# Side-chain replacements in a nanobody directed at YigI

The target was the bacterial medium/long-chain acyl-CoA thioesterase YigI.

Target sequence: MRQQEPGHKSQTDIDTRLEIVREVHGRLPFNQFLGLKVEHLRTDSAAYSFSMKDVLLGNSTRRMLHGGVISAVLDAIGGIAATASAMERLHDADREEIVRRIARMGTIDMRVDYLRPGSGERFLATATMLRTGSKVAVARMELKNEEGLLIAVGMGAFLIG

Starting nanobody, numbered sequentially along the chain: QVQLQESGGGLVQAGGSLRLSCTVSGRISSSDSLGWFRQAAGKGREFVAAMRWSDGKAYHTDSVKGRFTISKDSAKNTMYLQMNSLKPEDTAVYYCAHLSFLALRTGEYYVDNWGQGTQVTVSS

Modelled complex:
């Protein structure tokens, strides 16, 4: 009796590629400084969570996130989501090639709308892919706190090819 | 990572009460949240209740609201689930979970890690 698992092998390969993305981004010193934890990572969406820390404050009297921290978090979630979306097409790439391709990815531009003060103790950043082309991916990003307050939204374009 | 140990499960008659405990080993920060989940035989794991550790504010699912109460003892690093008016439908393995994110208004959550579980059986 033959066993055939081509779809199972393909799903295992994408899971391996996404794990490499998680490892590479998890080692970035700036992401470690921000305290970013990957909550999920799929080819069409991603989420980071992190905690308030004094070093992230832009207004220590009101205990609010620095606007630059907000922008950096949106850039980070948009970047990992775009990177993950690019993995969908890398069916037979080995680990070394995937790492080399990730190293060439980066932000082209993004826009941030700061909607409310960055108050709270725990935050969730999410990104949803709007388009993944051969060279450029476009994502929408959001930042919320633990009360559900929408702090900021962003749109970003990312080099992936 | 924090380690979670449930206790307090057992056999109880319908209409009865039971209190579950979840003792946390390791450090709990003020931004952490803990939750209770349950899994009946042959079914998926279901969210029951959760709380923010700093102030104990809680979210309960509709099916247990008014009957179950989540609470804590910060000195003992222990979370509780008081279960009253138990029904046979509450029979399940109950799990404590560390939540890396909890939105109290909506009950949106992400689970970081799980305890081993404790069996609750409600006889008719």

All structures were predicted, and every binding outcome was computed from them rather than measured.

## Ser100Asp, Phe101Trp and Glu108Asp

A binder with aspartate in place of Ser100, tryptophan in place of Phe101 and aspartate in place of Glu108 was predicted to bind far less tightly than the starting design, which remained the reference (the best design so far). In the CDR3 loop, Ser100 had hydrogen-bonded to target Glu39, Phe101 had rested against target Arg122, Phe123, Leu124, Asn145 and Glu146, and Glu108 had paired with target Lys144. The variant could not be placed reliably. Repulsion between its Asp100 and target Glu39 was one possible cause.

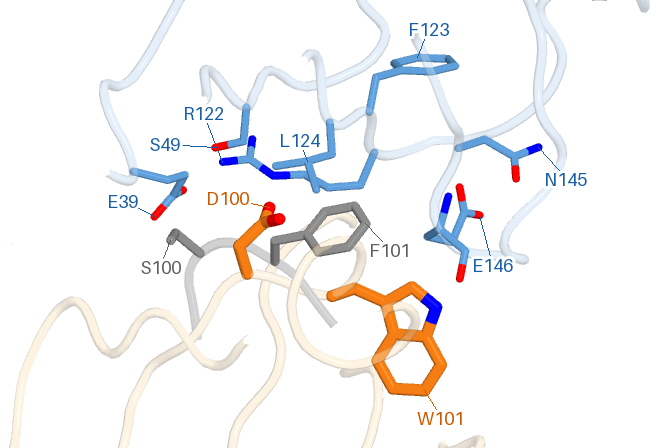
Ser100Asp and Phe101Trp are overlaid on the reference pose, old side chains gray and new orange, with target Glu39, Arg122, Phe123 and Leu124 in blue. The close-ups each come from a single predicted structure, whose polar contacts are dashed; only those that persist from model to model count as bonds in the text.

## Ser31Gly and Phe101Met

Glycine in place of Ser31 and methionine in place of Phe101 left a large predicted advantage with the reference. Ser31, in CDR1, had hydrogen-bonded to target Ser51 and touched target Glu121. This step removed both its hydroxyl and the CDR3 ring, and no dependable complex emerged to show which mattered.

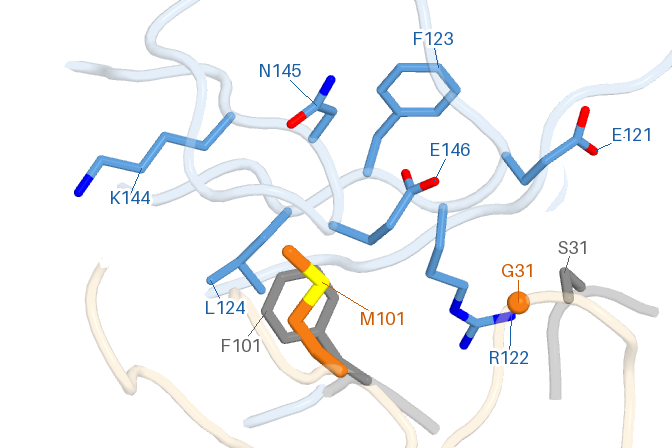
Phe101Met and Ser31Gly appear with target Glu121, Arg122, Phe123 and Leu124.

## Arg52Gly and Glu108Asp

When glycine was tried in place of Arg52, with aspartate in place of Glu108, modelled binding dropped steeply. Arg52, in CDR2, had formed salt bridges to target Glu146 and Glu147. The new geometry was uncertain, but glycine offered this acidic loop no countercharge, and the shorter aspartate may have reached target Lys144 poorly.

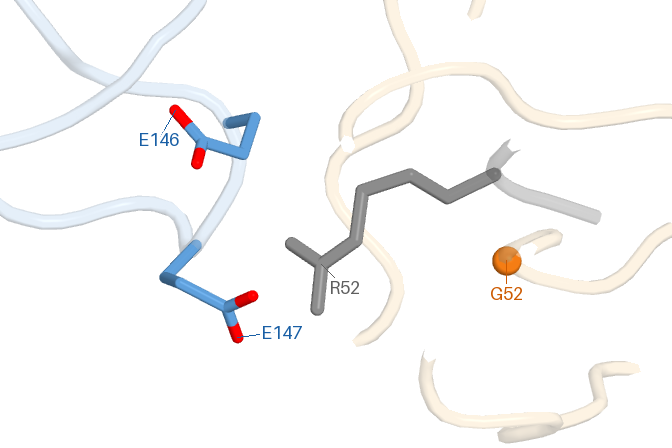
Arg52Gly is shown with target Glu146 and Glu147.

## Ser31Thr and Arg52Phe

With threonine in place of Ser31 and phenylalanine in place of Arg52, the binder fell far behind the reference in the predictions and took no clear orientation. Threonine retained a hydroxyl for target Ser51, whereas phenylalanine could not form salt bridges. Lost positive charge was again a plausible explanation.

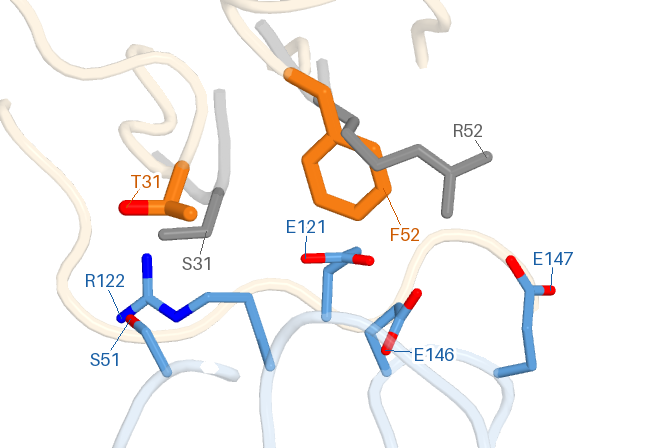
Ser31Thr and Arg52Phe appear with target Ser51, Glu121, Glu146 and Glu147.

## Phe101Leu, Tyr110His and Asp112Asn

For the variant with leucine in place of Phe101, histidine in place of Tyr110 and asparagine in place of Asp112, computed affinity declined sharply. The binder's Tyr110 had lain against target Glu39 and Leu124 and hydrogen-bonded to target His40, while its Asp112 had paired with target Lys37. Two smaller side chains may have covered the target's strands less well, although the complex was too uncertain to confirm this.

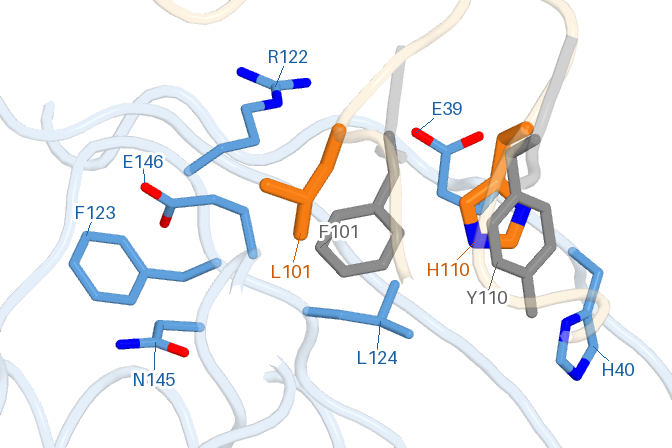
Tyr110His and Phe101Leu are overlaid on the reference pose with target Glu39, His40, Phe123 and Leu124.

## Phe101Met and Ala103Ile

Once the binder carried methionine in place of Phe101 and isoleucine in place of Ala103, its predicted affinity rose greatly, and this variant became the reference. Met101 kept the ring's contacts with target Arg122, Phe123, Leu124 and Glu146, and exchanged target Asn145 for Ser49. Ala103 had only grazed target Glu146, but Ile103 settled against target Leu124. Elsewhere, binder Lys57 gained a salt bridge to target Glu147, and binder Glu108 lost its bridge to target Lys144.

A flexible side chain and a branched one probably fitted around target Leu124 better as a pair. Methionine had earlier fared poorly alongside Gly31, so it could not be credited alone.

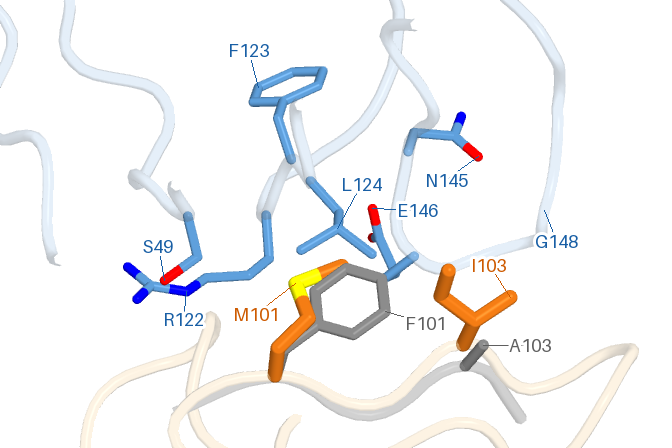
Phe101Met and Ala103Ile are shown with target Ser49, Arg122, Phe123, Leu124 and Glu146.

## Met101Phe and Arg105Ser

The variant with phenylalanine in place of Met101 and serine in place of Arg105 was expected to bind much less tightly than the new reference. The restored ring missed target Ser49 and Glu146. Ser105 gained a hydrogen bond to the backbone of target Glu147, but binder Ser31 lost its contacts and binder Arg52 parted from target Glu146. These changes in CDR3 may have unsettled the other loops.

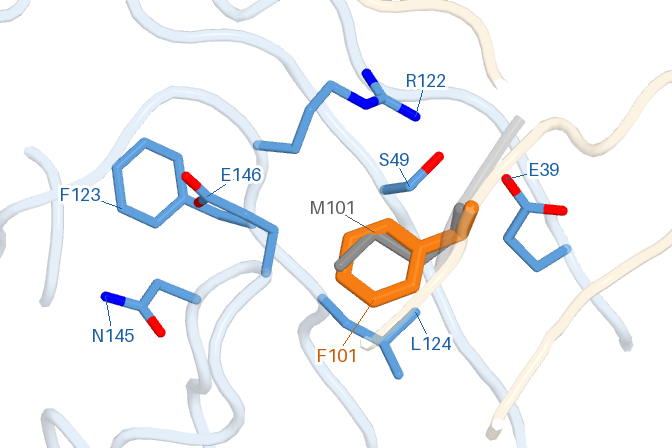
Met101Phe appears with target Ser49, Arg122, Phe123, Leu124 and Glu146.

## Met101Leu and Ile103Val

Against leucine in place of Met101 and valine in place of Ile103, the reference held a wide computed advantage. Both earlier side chains had touched target Leu124, and both replacements were hydrophobic, yet no reliable arrangement was found. Shape and reach therefore seemed to matter as well as nonpolar character.

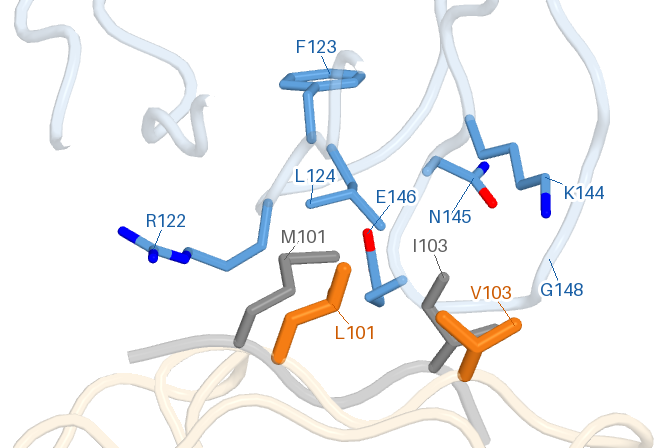
Met101Leu and Ile103Val are drawn with target Arg122, Phe123, Leu124 and Glu146.

## Ser100Tyr and Ile103His

Tyrosine was tried in place of Ser100, with histidine in place of Ile103, and modelled binding fell heavily. The serine had fitted against target Lys37 and Glu39 while its backbone bonded to target Arg122. The variant's placement was unresolved, but a ring may have crowded that site, and polar histidine may have suited target Leu124 poorly.

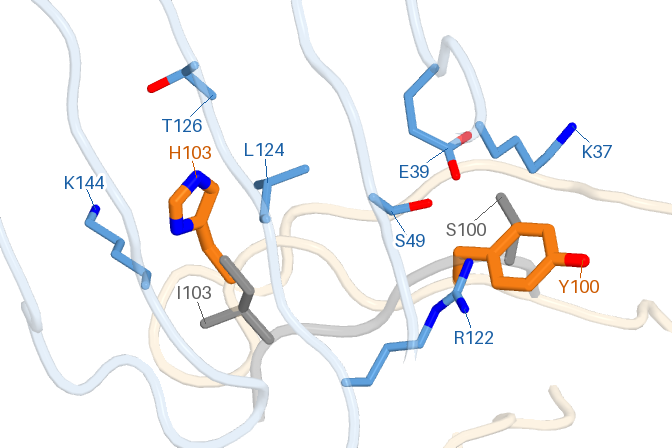
Ser100Tyr and Ile103His are overlaid on the reference pose with target Lys37, Glu39, Arg122 and Leu124.

## Ser100Tyr and Asp112Trp

With tyrosine in place of Ser100 and tryptophan in place of Asp112, the binder was predicted to underperform the reference badly, and it again lacked a trustworthy pose. Asp112 had only brushed target Lys37 in this reference. Suspicion thus fell on the recurring tyrosine, although the bulky tryptophan could have contributed.

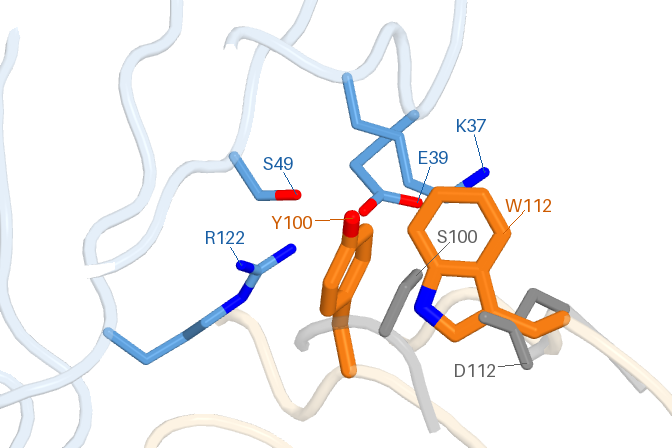
Ser100Tyr and Asp112Trp are overlaid on the reference pose with target Lys37, Glu39, Ser49 and Arg122.

## Ser30Thr, Ser100Gly and Leu104Ile

For threonine in place of Ser30, glycine in place of Ser100 and isoleucine in place of Leu104, predicted affinity declined greatly. Thr30 made no lasting contact, and the backbone hydrogen bonds to target Arg122 and Glu146 survived. Gly100, however, lacked serine's contacts with target Lys37 and Glu39, and binder Ser31 drew away from target Glu121. Binder Asp112 now lay near target Glu39, suggesting that this carboxylate had traded a hydrogen bond for a repulsion.

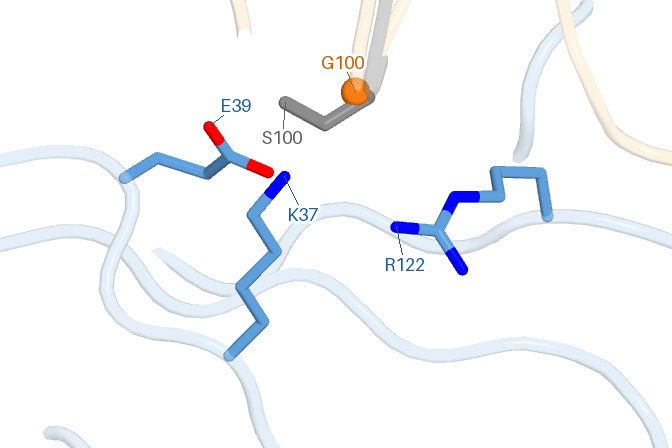
Ser100Gly is shown with target Lys37, Glu39 and Arg122.

## Ser100Thr and Tyr110Ala

When the binder carried threonine in place of Ser100 and alanine in place of Tyr110, its expected affinity fell sharply. No convincing complex was obtained. Alanine removed the ring that had covered target Glu39 and Leu124, a likely cost that obscured whether threonine's extra methyl group was tolerated.

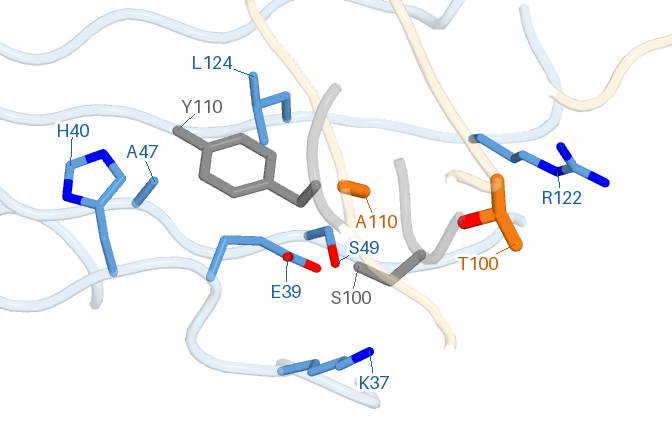
Tyr110Ala and Ser100Thr appear with target Lys37, Glu39, His40 and Leu124.

## Lys57Asn, Ser100His and Glu108Val

A variant with asparagine in place of Lys57, histidine in place of Ser100 and valine in place of Glu108 was modelled as binding far more weakly than the reference. Its position on the target was ill defined. Because Glu108 had scarcely touched target Leu124, the likelier causes were bulk at binder position 100 and loss of the charge facing target Glu147.

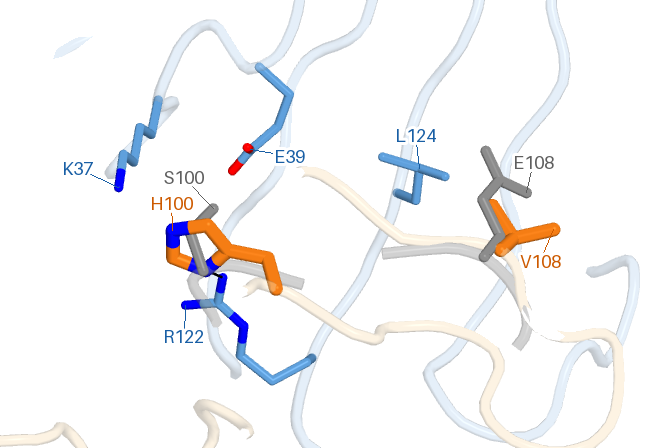
Ser100His and Glu108Val are drawn with target Lys37, Glu39, Arg122 and Leu124.

## Lys57Gly and Tyr110Phe

Glycine in place of Lys57 and phenylalanine in place of Tyr110 gave the reference a large predicted advantage. Phe110 lay against target Glu39, His40 and Leu124 but had no hydroxyl to bond to the histidine. Gly57 gave up the salt bridge to target Glu147, and binder Arg52 lost its bridge to target Glu146. Packing apparently could not compensate for these polar losses.

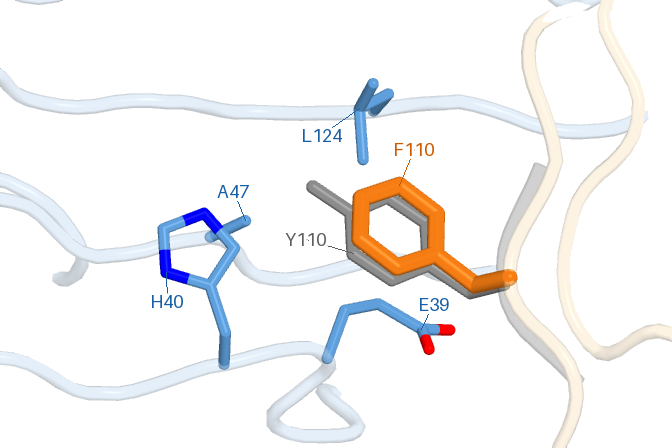
Tyr110Phe is shown with target Glu39, His40, Ala47 and Leu124.

## Ser30Glu and Lys57Arg

Glutamate was tried in place of Ser30, with arginine in place of Lys57, and computed binding dropped. Arg57 preserved the salt bridge to target Glu147, while Glu30 found no stable partner. Binder Arg52 gained packing against target Glu146, but binder Met101 left target Ser49. An added acid near target Glu121 may have been unfavorable, though the contacts gave no clear cause.

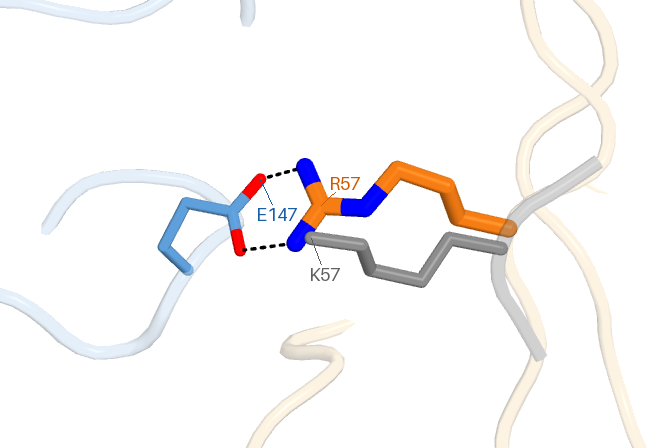
Lys57Arg appears with target Glu147.

## Asp32Tyr and Leu104Phe

With tyrosine in place of Asp32 and phenylalanine in place of Leu104, the binder was predicted to outbind the reference, and both replacements were carried forward. Asp32 had made no persistent contact, whereas Tyr32 leaned on target Arg122, the kind of cationic side chain that aromatic rings often favor. Phe104 kept the backbone hydrogen bond to target Glu146 and added packing there. Together the rings seemed to outweigh the contact lost between binder Ser31 and target Glu121.

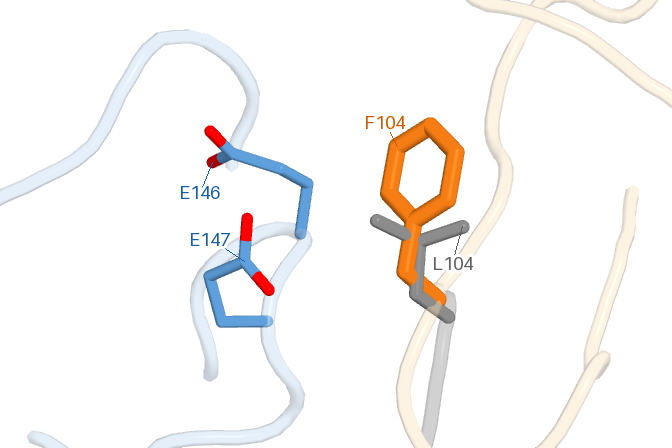
Leu104Phe is drawn with target Glu146 and Glu147.

## Ser54Ile and Asp112Glu

For the variant with isoleucine in place of Ser54 and glutamate in place of Asp112, modelled affinity declined. Position 54, in CDR2, engaged the target in neither form, and either acid at 112 paired with target Lys37. Binder Ile103 even gained contact with target Leu124 relative to this reference, so the contacts left the decline unexplained.

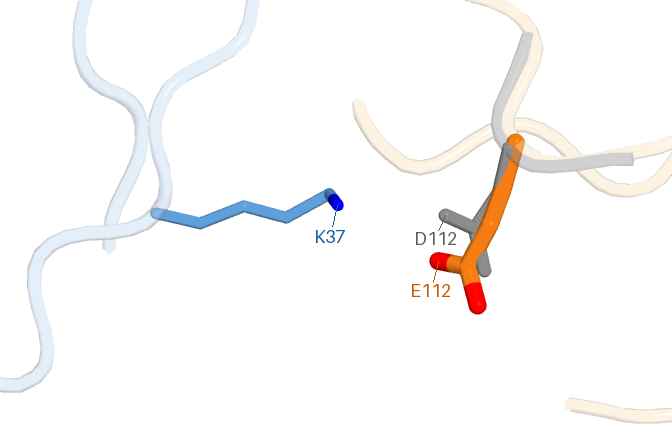
Asp112Glu is shown with target Lys37.

## Ser31Gly, Leu102Phe and Asp112Asn

When the binder carried glycine in place of Ser31, phenylalanine in place of Leu102 and asparagine in place of Asp112, its predicted affinity rose, and all three were kept. Gly31 gave up the hydrogen bond to target Ser51, and Asn112 the salt bridge to target Lys37. Phe102, like the leucine, only skimmed target Glu146.

The gains lay elsewhere. Binder Tyr32 hydrogen-bonded to target Arg122, binder Ile103 pressed against target Leu124, and binder Arg105 paired backbone to backbone with target Glu147, although binder Phe104 lost its packing against target Glu146. The loops may have settled into a better fit. Gly31 and Asn112 had each appeared in a much poorer variant, so their value probably depended on the surrounding sequence.

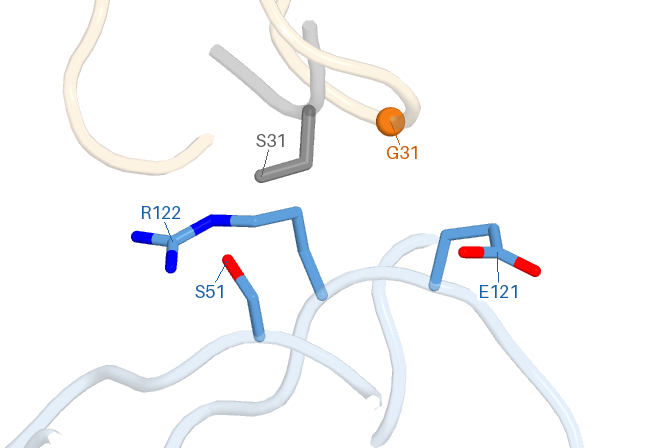
Ser31Gly appears with target Ser51, Glu121 and Arg122.

## The resulting design

That step gave the best design overall, with a confidently modelled interface and predicted binding far above that of the start. It carried Gly31, Tyr32, Met101, Phe102, Ile103, Phe104 and Asn112.

Final sequence: QVQLQESGGGLVQAGGSLRLSCTVSGRISSGYSLGWFRQAAGKGREFVAAMRWSDGKAYHTDSVKGRFTISKDSAKNTMYLQMNSLKPEDTAVYYCAHLSMFIFRTGEYYVNNWGQGTQVTVSS

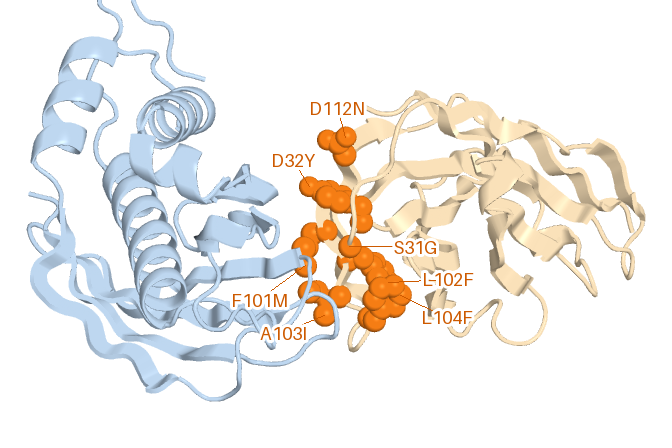
The whole final complex shows the target in pale blue, the binder in pale orange and the side chains that differ from the start as orange spheres.

## What YigI asked of a binder

Every step combined replacements, so preferences at single positions remained inferences. Over the target's strands, the predictions favored a small hydroxyl-bearing serine at binder position 100 for target Glu39, flexible methionine at 101 with branched isoleucine at 103 around target Leu124, and tyrosine at 110, offering both a ring and a hydroxyl to target His40. Another tyrosine, at binder position 32, suited target Arg122.

At the target's acidic Glu146 and Glu147, they favored positive charge from binder Arg52 and Lys57, supported by backbone hydrogen bonds from binder positions 104 and 105. Salt bridges from binder positions 108 and 112 appeared dispensable.

The predictions disfavored every variant that replaced binder Ser100 or Tyr110, removed the charge at 52 or 57, or substituted similar hydrophobic side chains into the Met101 and Ile103 pair.